Designing a minibinder for a TetR family regulator

The target is a TetR family transcriptional regulator from Bacillaceae.

Target sequence: MTNVLQSKGQDRKVEILDAALTLFVKNGFNRTSIQDIADAAGITKGGLYHYLKSKEEILFLLHERFISEGYSKLKLIEEESLPTEEKLVKLLKTHLEIIKDYKDDITIFYKEYNNLSPENYKIVMNKRDDYESIFINVLEEGRINGVFNIENSRISSFFILGASNFMYHWYNPNGEKPMDELARIYLNIIKNGILNEKDKA

Starting binder sequence: DEEFEYLDKKLPFGPYDMLIRLRDMSDEDLEKIEKRLKKFKKRVKEYEKSKDKDIRKIAKPIVKSLEFALEMIERLRKKRKKEKKS

Computed backbone of the complex, before any changes:
Amino acid sequence: MTNVLQSKGQDRKVEILDAALTLFVKNGFNRTSIQDIADAAGITKGGLYHYLKSKEEILFLLHERFISEGYSKLKLIEEESLPTEEKLVKLLKTHLEIIKDYKDDITIFYKEYNNLSPENYKIVMNKRDDYESIFINVLEEGRINGVFNIENSRISSFFILGASNFMYHWYNPNGEKPMDELARIYLNIIKNGILNEKDKA
Amino acid sequence: DEEFEYLDKKLPFGPYDMLIRLRDMSDEDLEKIEKRLKKFKKRVKEYEKSKDKDIRKIAKPIVKSLEFALEMIERLRKKRKKEKKS
Repeated sequence: MTNVLQSKGQDRKVEILDAALTLFVKNGFNRTSIQDIADAAGITKGGLYHYLKSKEEILFLLHERFISEGYSKLKLIEEESLPTEEKLVKLLKTHLEIIKDYKDDITIFYKEYNNLSPENYKIVMNKRDDYESIFINVLEEGRINGVFNIENSRISSFFILGASNFMYHWYNPNGEKPMDELARIYLNIIKNGILNEKDKA
Repeated sequence: DEEFEYLDKKLPFGPYDMLIRLRDMSDEDLEKIEKRLKKFKKRVKEYEKSKDKDIRKIAKPIVKSLEFALEMIERLRKKRKKEKKS
């Protein structure tokens, strides 16, 4: 009984977020009302307020769901007993899969993040720092043990994440190459840029 | 300094985030990073010549980020030299 009710509550929250995302993509954040979202989710406005306090909170929750899933997956990889280069490969592949799976969420967030409250903006930025720290730690490990020829793990992390983030602009799931192949191409370019030249001989 | 004007309105991993990360570095570290980034850019630019359009699409944003970082390092070093002479 309790698990069924909790599952329905979680499903309803997901339905509300998905309905809101669809409307934000179609009509824009500012032109979408709480009533529009309630109607699209098939509930009353009062019912929607049981799950959410504001339209701004929906924007925040759309970010939280992709960053939390991504962080959890990256954290598991960081904790694996793997060679440093293999960790970086898995981290980047997982990051690109998050971009693929959450393209609309990410697009709306980047378009509308100025609508976040100062409090929620700070939480978002802290979560993004935590997400990046996993990359920084693996890059630093490779720098120290000589696998990666980099001067600063934070600057290298910026390039790796910054460049891969542009993928949401051009990625076509109906394109000729699957994500696995695109990830291998991206990783090869990055590895050739950061690998120690002596190790390549 | 207007070129370092308010950064919290920009997307993460954008130009202003790079400026913040660079501003914390010593002149010695900036010089070492500049040399490494030039080598990295040279290697990645070869991928912009690929016959494969997907390789070009992946390489172009990396090159643009590297070019921006190198420009910012140059501006920071010039600014610091002026401040030392003051």

All structures and binding outcomes here come from computed models of the interface, and none has been tested by experiment.

1. What does Asp54Phe + Ile55Phe do in the binder's fourth helix? It is predicted to weaken binding. Asp54 forms a salt bridge with target Lys177, and Ile55 rests against target Ile185. The new rings reach target Tyr171, Ile185 and Asn188, but the bridge disappears and the binder shifts. Extra hydrophobic bulk seems a poor trade for the charge pair, though either mutation could be responsible. The starting design remains the running best.

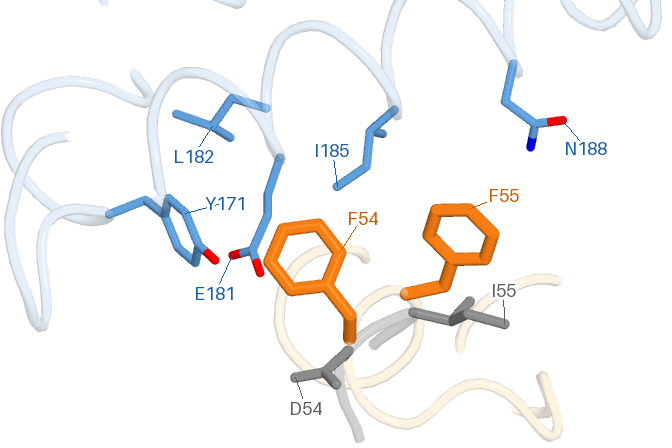
Asp54Phe + Ile55Phe near target Tyr171, Ile185 and Asn188, with the old binder overlaid on the new pose, old side chains in gray, new ones in orange and target residues in blue. Each close-up shows one of several predicted models, with close polar atoms joined by dashes; the text follows the consensus of the predictions, so the two can differ.

2. How does Arg36Thr + Asp54Ile fare? Predicted binding is reduced. Arg36, in the binder's third helix, hydrogen-bonds to target Asn149 and lies against Glu151, whereas the shorter threonine only grazes the target. Ile54 cannot pair with target Lys177 and finds no lasting partner. With two polar links gone together, the binder adopts a different pose, and the pair is dropped.

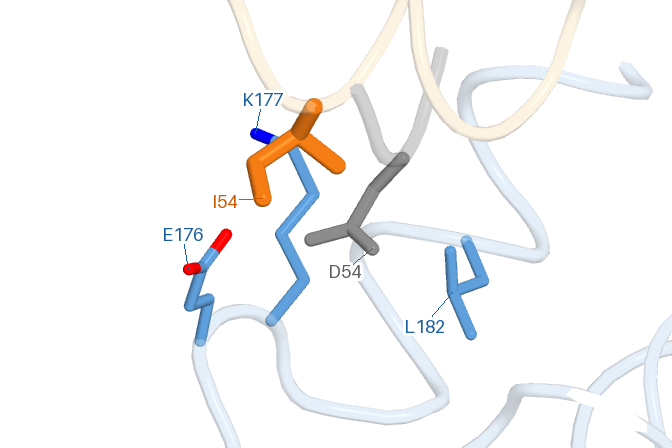
Asp54Ile with target Glu176, Lys177 and Leu182.

3. What happens with Lys32Arg, in the third helix? Predicted binding is essentially unchanged. Lys32 lies against target Glu151, while arginine makes only glancing contact with it. Both side chains are long and positive, and neither forms a salt bridge here, which may be why the swap matters little. The running best keeps its lysine.

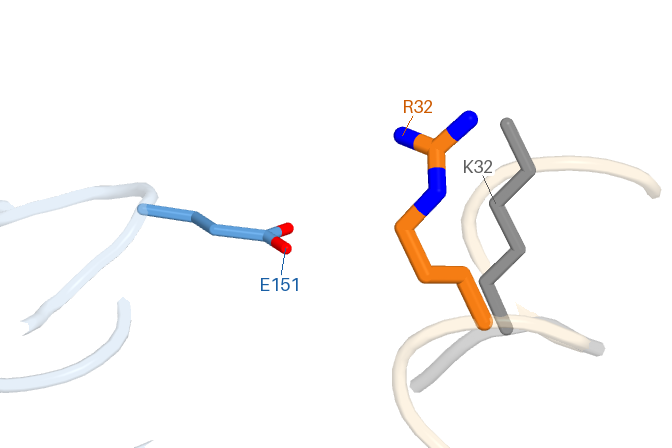
Lys32Arg beside target Glu151, with the old binder overlaid on the new pose.

4. What comes of Leu7His + Met18Leu? Predicted binding is improved, and this design becomes the running best. Position 7, in the binder's first helix, has no stable target contact before or after. In the second helix, Met18 touches target Phe158 and Phe159, while leucine keeps only Phe158. Binder Ile33 also gains contact with target Ile155. The less flexible leucine may suit this hydrophobic surface, but the contacts offer no clear explanation, and neither mutation is tested alone.

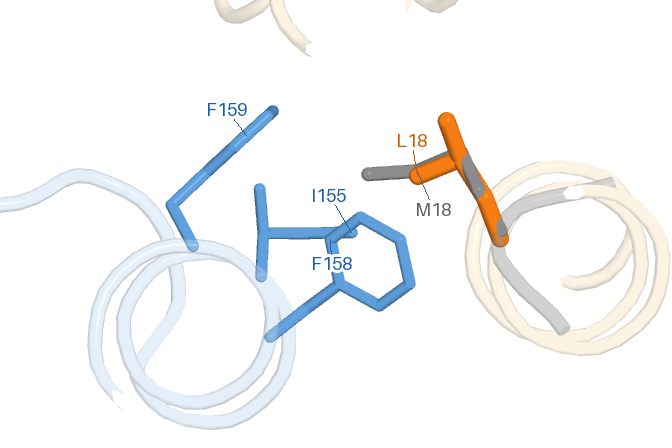
Met18Leu with target Ile155, Phe158 and Phe159.

5. Where does Arg43Leu + Leu66Pro lead? It is computed to be highly unfavorable and is discarded. In the binder's third helix, Leu43 stays against target Gly193 but cannot make arginine's hydrogen bond to the Asn192 backbone. In the fourth, Pro66 loses leucine's contact with target Phe159. Proline within a helix also interrupts its backbone hydrogen bonding, which may contribute to the different pose that results.

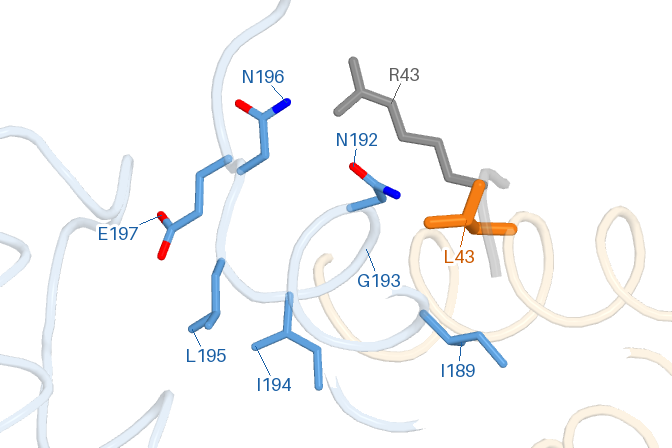
Arg43Leu near target Asn192, Gly193 and Ile194.

6. What is the effect of Arg21Trp + Ile62Leu? Predicted binding is sharply reduced, so neither is kept. Arg21, in the binder's second helix, makes a salt bridge with target Glu132 and a hydrogen bond to the Arg154 backbone. Tryptophan loses both and simply leans on Arg154. In the fourth helix, Leu62 retains target Ala163 but exchanges Tyr186 for Phe159. The pose shifts, and arginine's lost polar links are the likelier cause, though the two mutations are not separated.

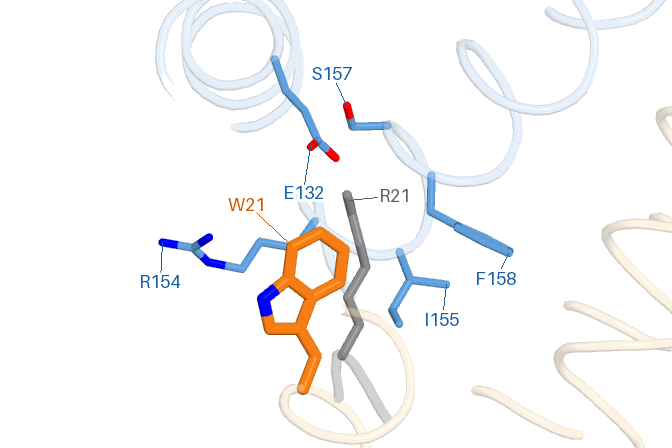
Arg21Trp with target Glu132, Arg154 and Phe158.

7. How does the fourth helix take Pro61Asp? The variant is expected to be a weaker binder and is set aside. Pro61 sits against target Phe166, and aspartate keeps that contact while adding a hydrogen bond to Trp170. However, the pose shifts, binder residues 10 to 12 lose contacts, and binder Asp17 moves close to the similarly charged target Asp129 and Glu132. One hydrogen bond may not repay the cost of placing a charge among aromatic rings.

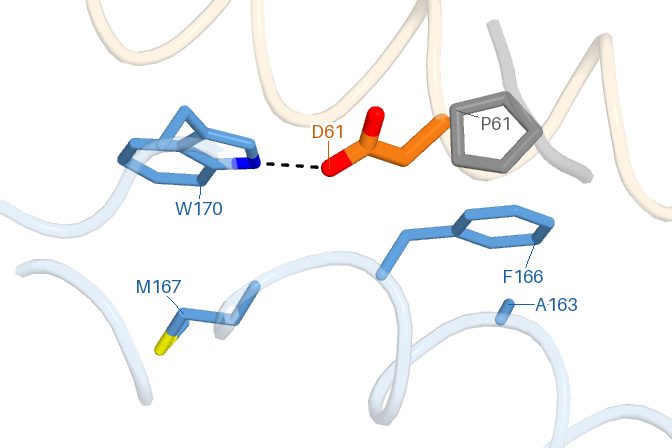
Pro61Asp beside target Phe166 and Trp170.

8. What does Lys10Thr do at the end of the first helix? It is predicted to weaken binding, and the running best stands. Lys10 lies against target Tyr113 and makes a backbone hydrogen bond with Tyr121. Threonine keeps neither, and as the binder shifts, its neighboring Leu11 and Pro12 lose contacts too. Lysine seems to help position the loop that follows it.

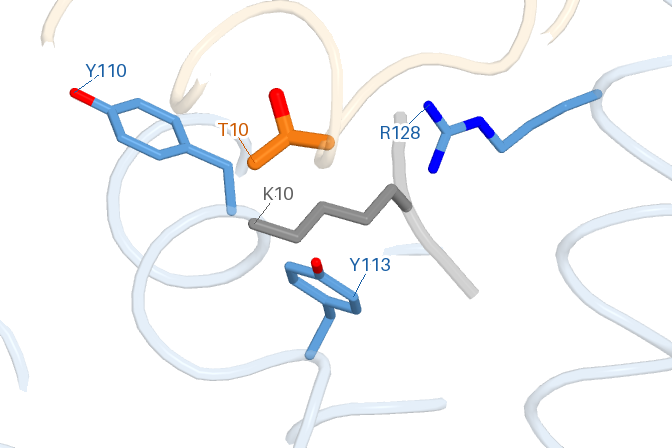
Lys10Thr near target Tyr110, Tyr113 and Arg128, with the old binder overlaid on the new pose.

9. How does Lys57Val turn out, in the fourth helix? Predicted binding is reduced, so Lys57 stays. Both side chains touch target Trp170, so the local contacts do not explain the result. Farther away, binder Lys10 and Arg21 lose their hydrogen bonds to target Tyr121 and Arg154. A long, positive side chain may suit the tryptophan ring better than a short one, and valine is also a poorer helix former.

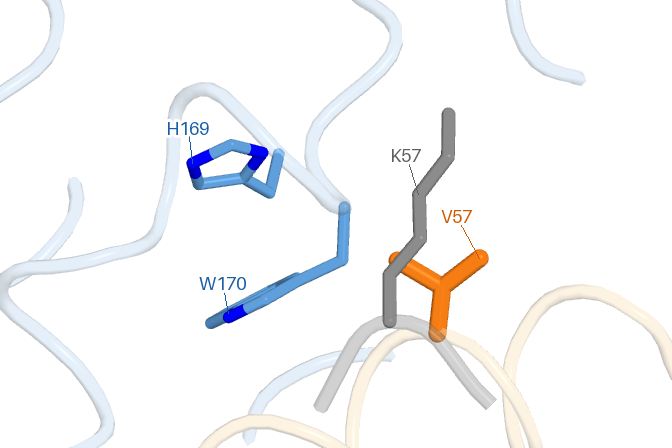
Lys57Val with target His169 and Trp170.

10. What about Asp54Tyr by itself? The variant is expected to be a much weaker binder and is not retained. Tyrosine lies against target Trp170, Glu176, Lys177 and Leu182, and it removes the like-charge pairing of Asp54 with Glu176. Yet it gives up the salt bridge to Lys177. All three replacements tried at binder position 54 lose that bridge, and this single mutation is the clearest sign that the small acidic residue matters.

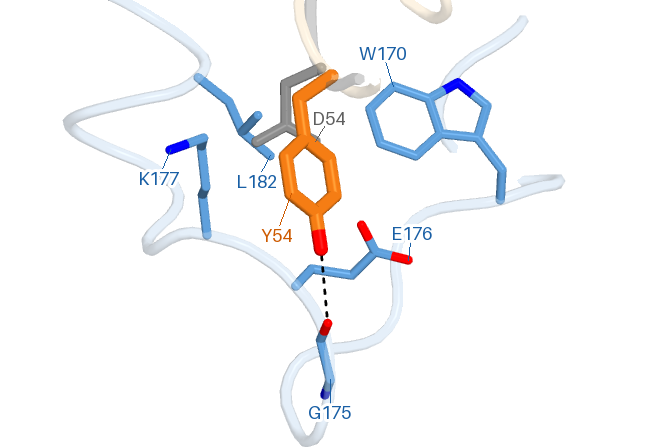
Asp54Tyr among target Trp170, Glu176, Lys177 and Leu182.

11. What follows from Leu18Gln + Tyr47Asn? The pair is predicted to weaken binding greatly and is dropped. Binder Gln18 still meets target Phe158 and adds Gly162, but it brings a polar amide to a nonpolar surface. In the third helix, Asn47 keeps tyrosine's contact with target Ile189 but loses the hydrogen bond to Asn192, probably for lack of reach. The binder shifts, and either mutation could account for the decline.

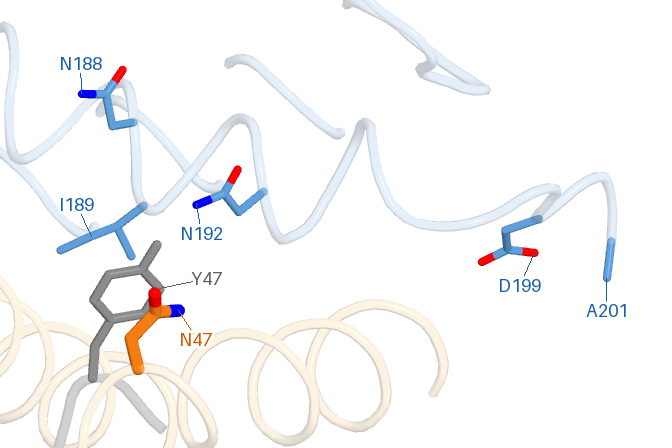
Tyr47Asn near target Asn188, Ile189 and Asn192.

12. How does Gly14Leu + Ser65Val perform? It is computed to be unfavorable, leaving the running best as it is. Gly14, in the binder's first loop, only brushes target Phe158, whereas leucine contacts both Phe158 and Phe166. In the fourth helix, Val65 adds target Ala163 and Phe166 to serine's contact with Phe159. But the pose shifts, and binder Lys10 leaves target Tyr113 and Tyr121. The added bulk may displace the binder from its earlier fit.

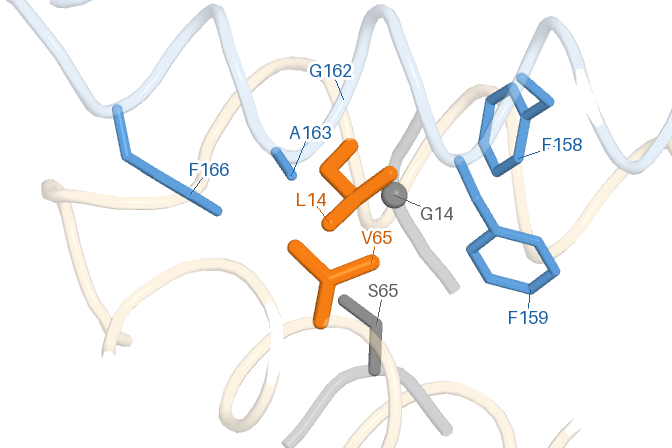
Gly14Leu + Ser65Val with target Phe158, Phe159, Ala163 and Phe166.

13. What does Lys9Pro + Lys10Val do to the first helix? Predicted binding is greatly reduced, and both are discarded. Lys9 has no lasting target contact in the running best, and proline merely skims target Tyr110. Val10 loses lysine's links to target Tyr113 and Tyr121. The pose shifts, and binder Leu11, Pro12 and Phe13 each lose a partner. Both new residues are poor helix formers, so they may distort the entry to the loop.

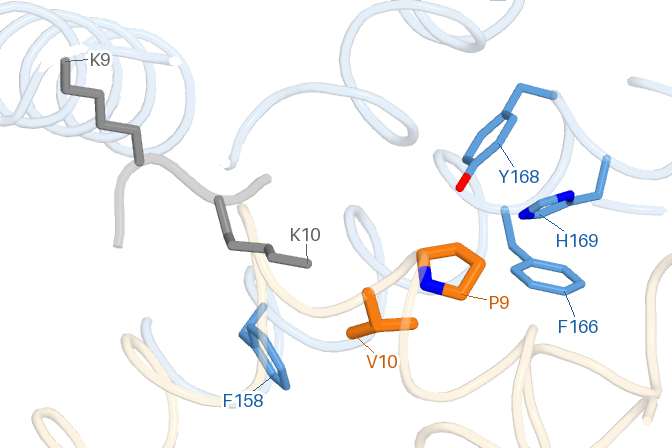
Lys9Pro + Lys10Val near target Phe166, Tyr168 and His169, with the old binder overlaid on the new pose.

14. And what of Lys9Pro + Lys10Met? This variant is expected to be a weaker binder than the running best and is not kept. Pro9 makes no stable contact, while Met10 lies against target Tyr110 and Asn165 in place of Tyr113 and Tyr121. The decline is smaller than with valine, perhaps because methionine is closer to lysine in shape, but it does not reproduce lysine's contacts.

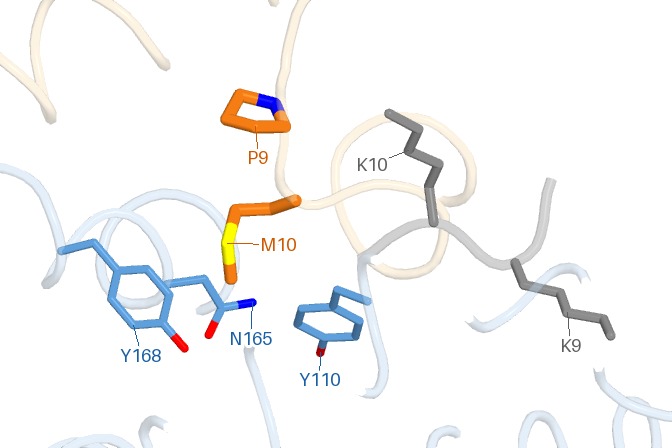
Lys9Pro + Lys10Met near target Tyr110 and Asn165, with the old binder overlaid on the new pose.

15. What happens with Phe40Met, in the third helix? It is predicted to strengthen binding greatly and becomes the running best. Phe40 lies against target Gly193 and Ile194, while methionine touches only Ile194. Binder Val44 moves from target Ile189 to Gly193, binder Arg36 gains a hydrogen bond to the target Asn149 backbone, and binder Phe13 reaches target Asn165. A slimmer, flexible hydrophobic side chain may let the helix settle better than a rigid ring does.

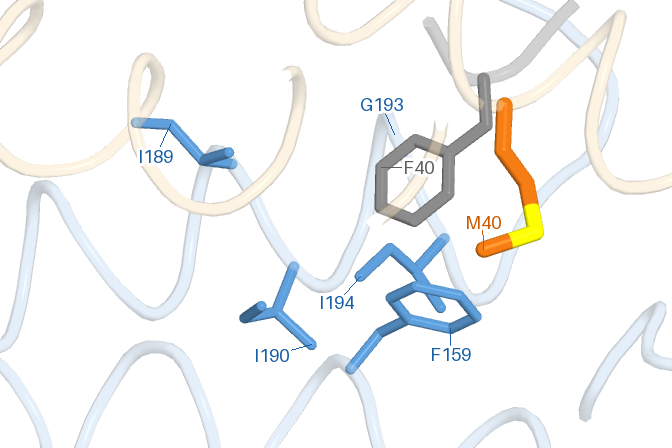
Phe40Met with target Phe159, Gly193 and Ile194.

16. How does Met40Asn + Pro61Asp compare? Predicted binding is reduced, so Met40 and Pro61 remain. Asn40 keeps the contact with target Ile194 and adds a hydrogen bond to the Gly193 backbone, while Asp61 again bonds to target Trp170. Meanwhile, binder Phe13 loses target Glu132 and Leu161. Because Pro61Asp is computed to be unfavorable alone in trial 7, the effect of asparagine itself is uncertain.

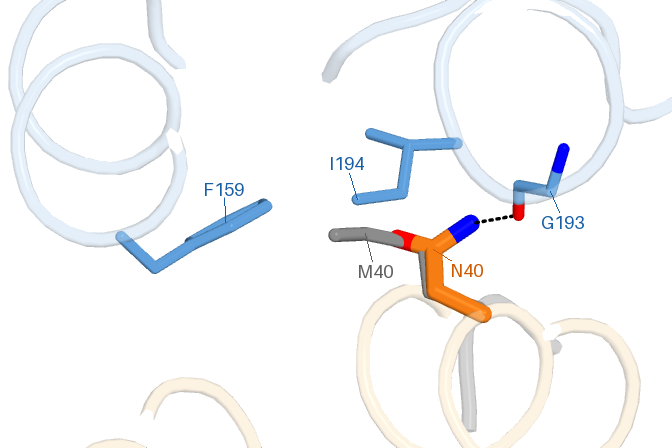
Met40Asn with target Phe159, Gly193 and Ile194.

17. What does Lys10Met do on its own? It is computed to be strongly unfavorable and is dropped. Methionine touches target Phe166, and lysine's backbone hydrogen bond with Tyr121 disappears. Binder Phe13 also loses target Leu161, Gly162 and Asn165, and new salt bridges from binder Arg36 to target Glu151 and Glu197 do not appear to compensate. As with the other replacements at position 10, the adjoining loop seems to be unsettled.

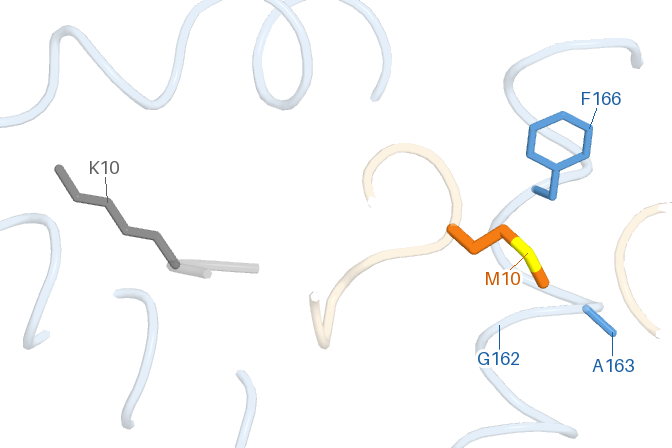
Lys10Met near target Gly162, Ala163 and Phe166, with the old binder overlaid on the new pose.

18. What comes of Gly14Arg + Lys57Asn? The pair is predicted to weaken binding and is not carried forward. Where glycine only grazes target Phe158, Arg14 forms salt bridges with Asp129 and Glu132. Asn57, like lysine, touches target Trp170. However, binder Lys10 loses its bond with target Tyr121, and binder Leu11 leaves target Tyr110 and Tyr113. The loop may need glycine's flexibility, though shortening residue 57 could also be responsible.

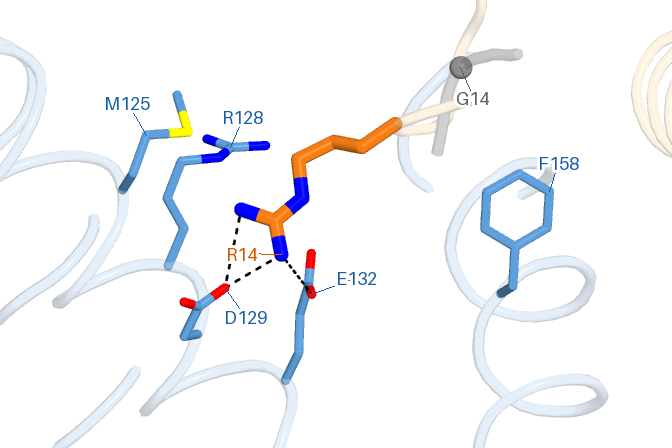
Gly14Arg with target Asp129, Glu132 and Phe158.

The overall best design comes from trial 15 and carries Leu7His + Met18Leu + Phe40Met. It is expected to be a much stronger binder than the starting design, and its interface is predicted with confidence.

Final binder sequence: DEEFEYHDKKLPFGPYDLLIRLRDMSDEDLEKIEKRLKKMKKRVKEYEKSKDKDIRKIAKPIVKSLEFALEMIERLRKKRKKEKKS

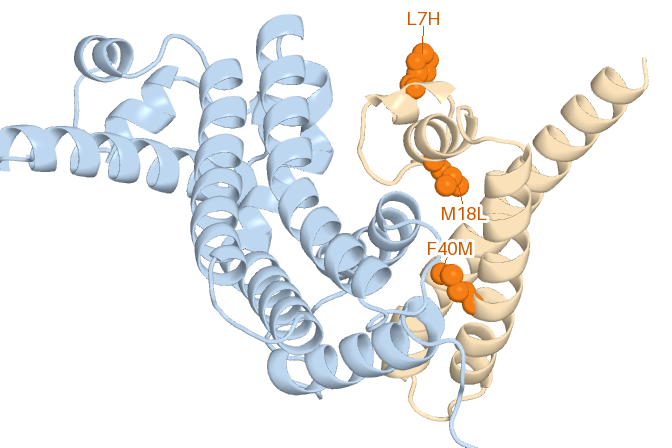
The whole final complex, with the target in pale blue, the binder in pale orange and the side chains that differ from the start as orange spheres.

For this target, the predictions favor a broad hydrophobic contact with well-fitted side chains. Binder Phe13 and Leu18 cover target Phe158, binder Leu37 and Leu66 meet target Phe159, and binder Ile58 sits among target Trp170, Ile185, Tyr186 and Ile189. The clearest single gain comes from flexible methionine in place of phenylalanine at binder position 40, against target Ile194.

Around this core, the predictions favor a small acid at binder position 54 for target Lys177, and lysine at binder position 10, ahead of the loop that meets target Tyr110 and Tyr113. They also favor keeping binder Lys57 and Pro61 beside target Trp170 and Phe166. Paired mutations give less direct support for binder Arg21 opposite target Glu132, long hydrogen-bonding side chains at binder positions 36, 43 and 47, and glycine at 14.

The changes to avoid, as modelled, are trading salt bridges for hydrophobic bulk, putting an acid at binder position 61 and, probably, adding prolines to the helices. A new hydrogen bond or salt bridge is no assurance of better predicted binding, especially when the binder's first loop loses its contacts in exchange.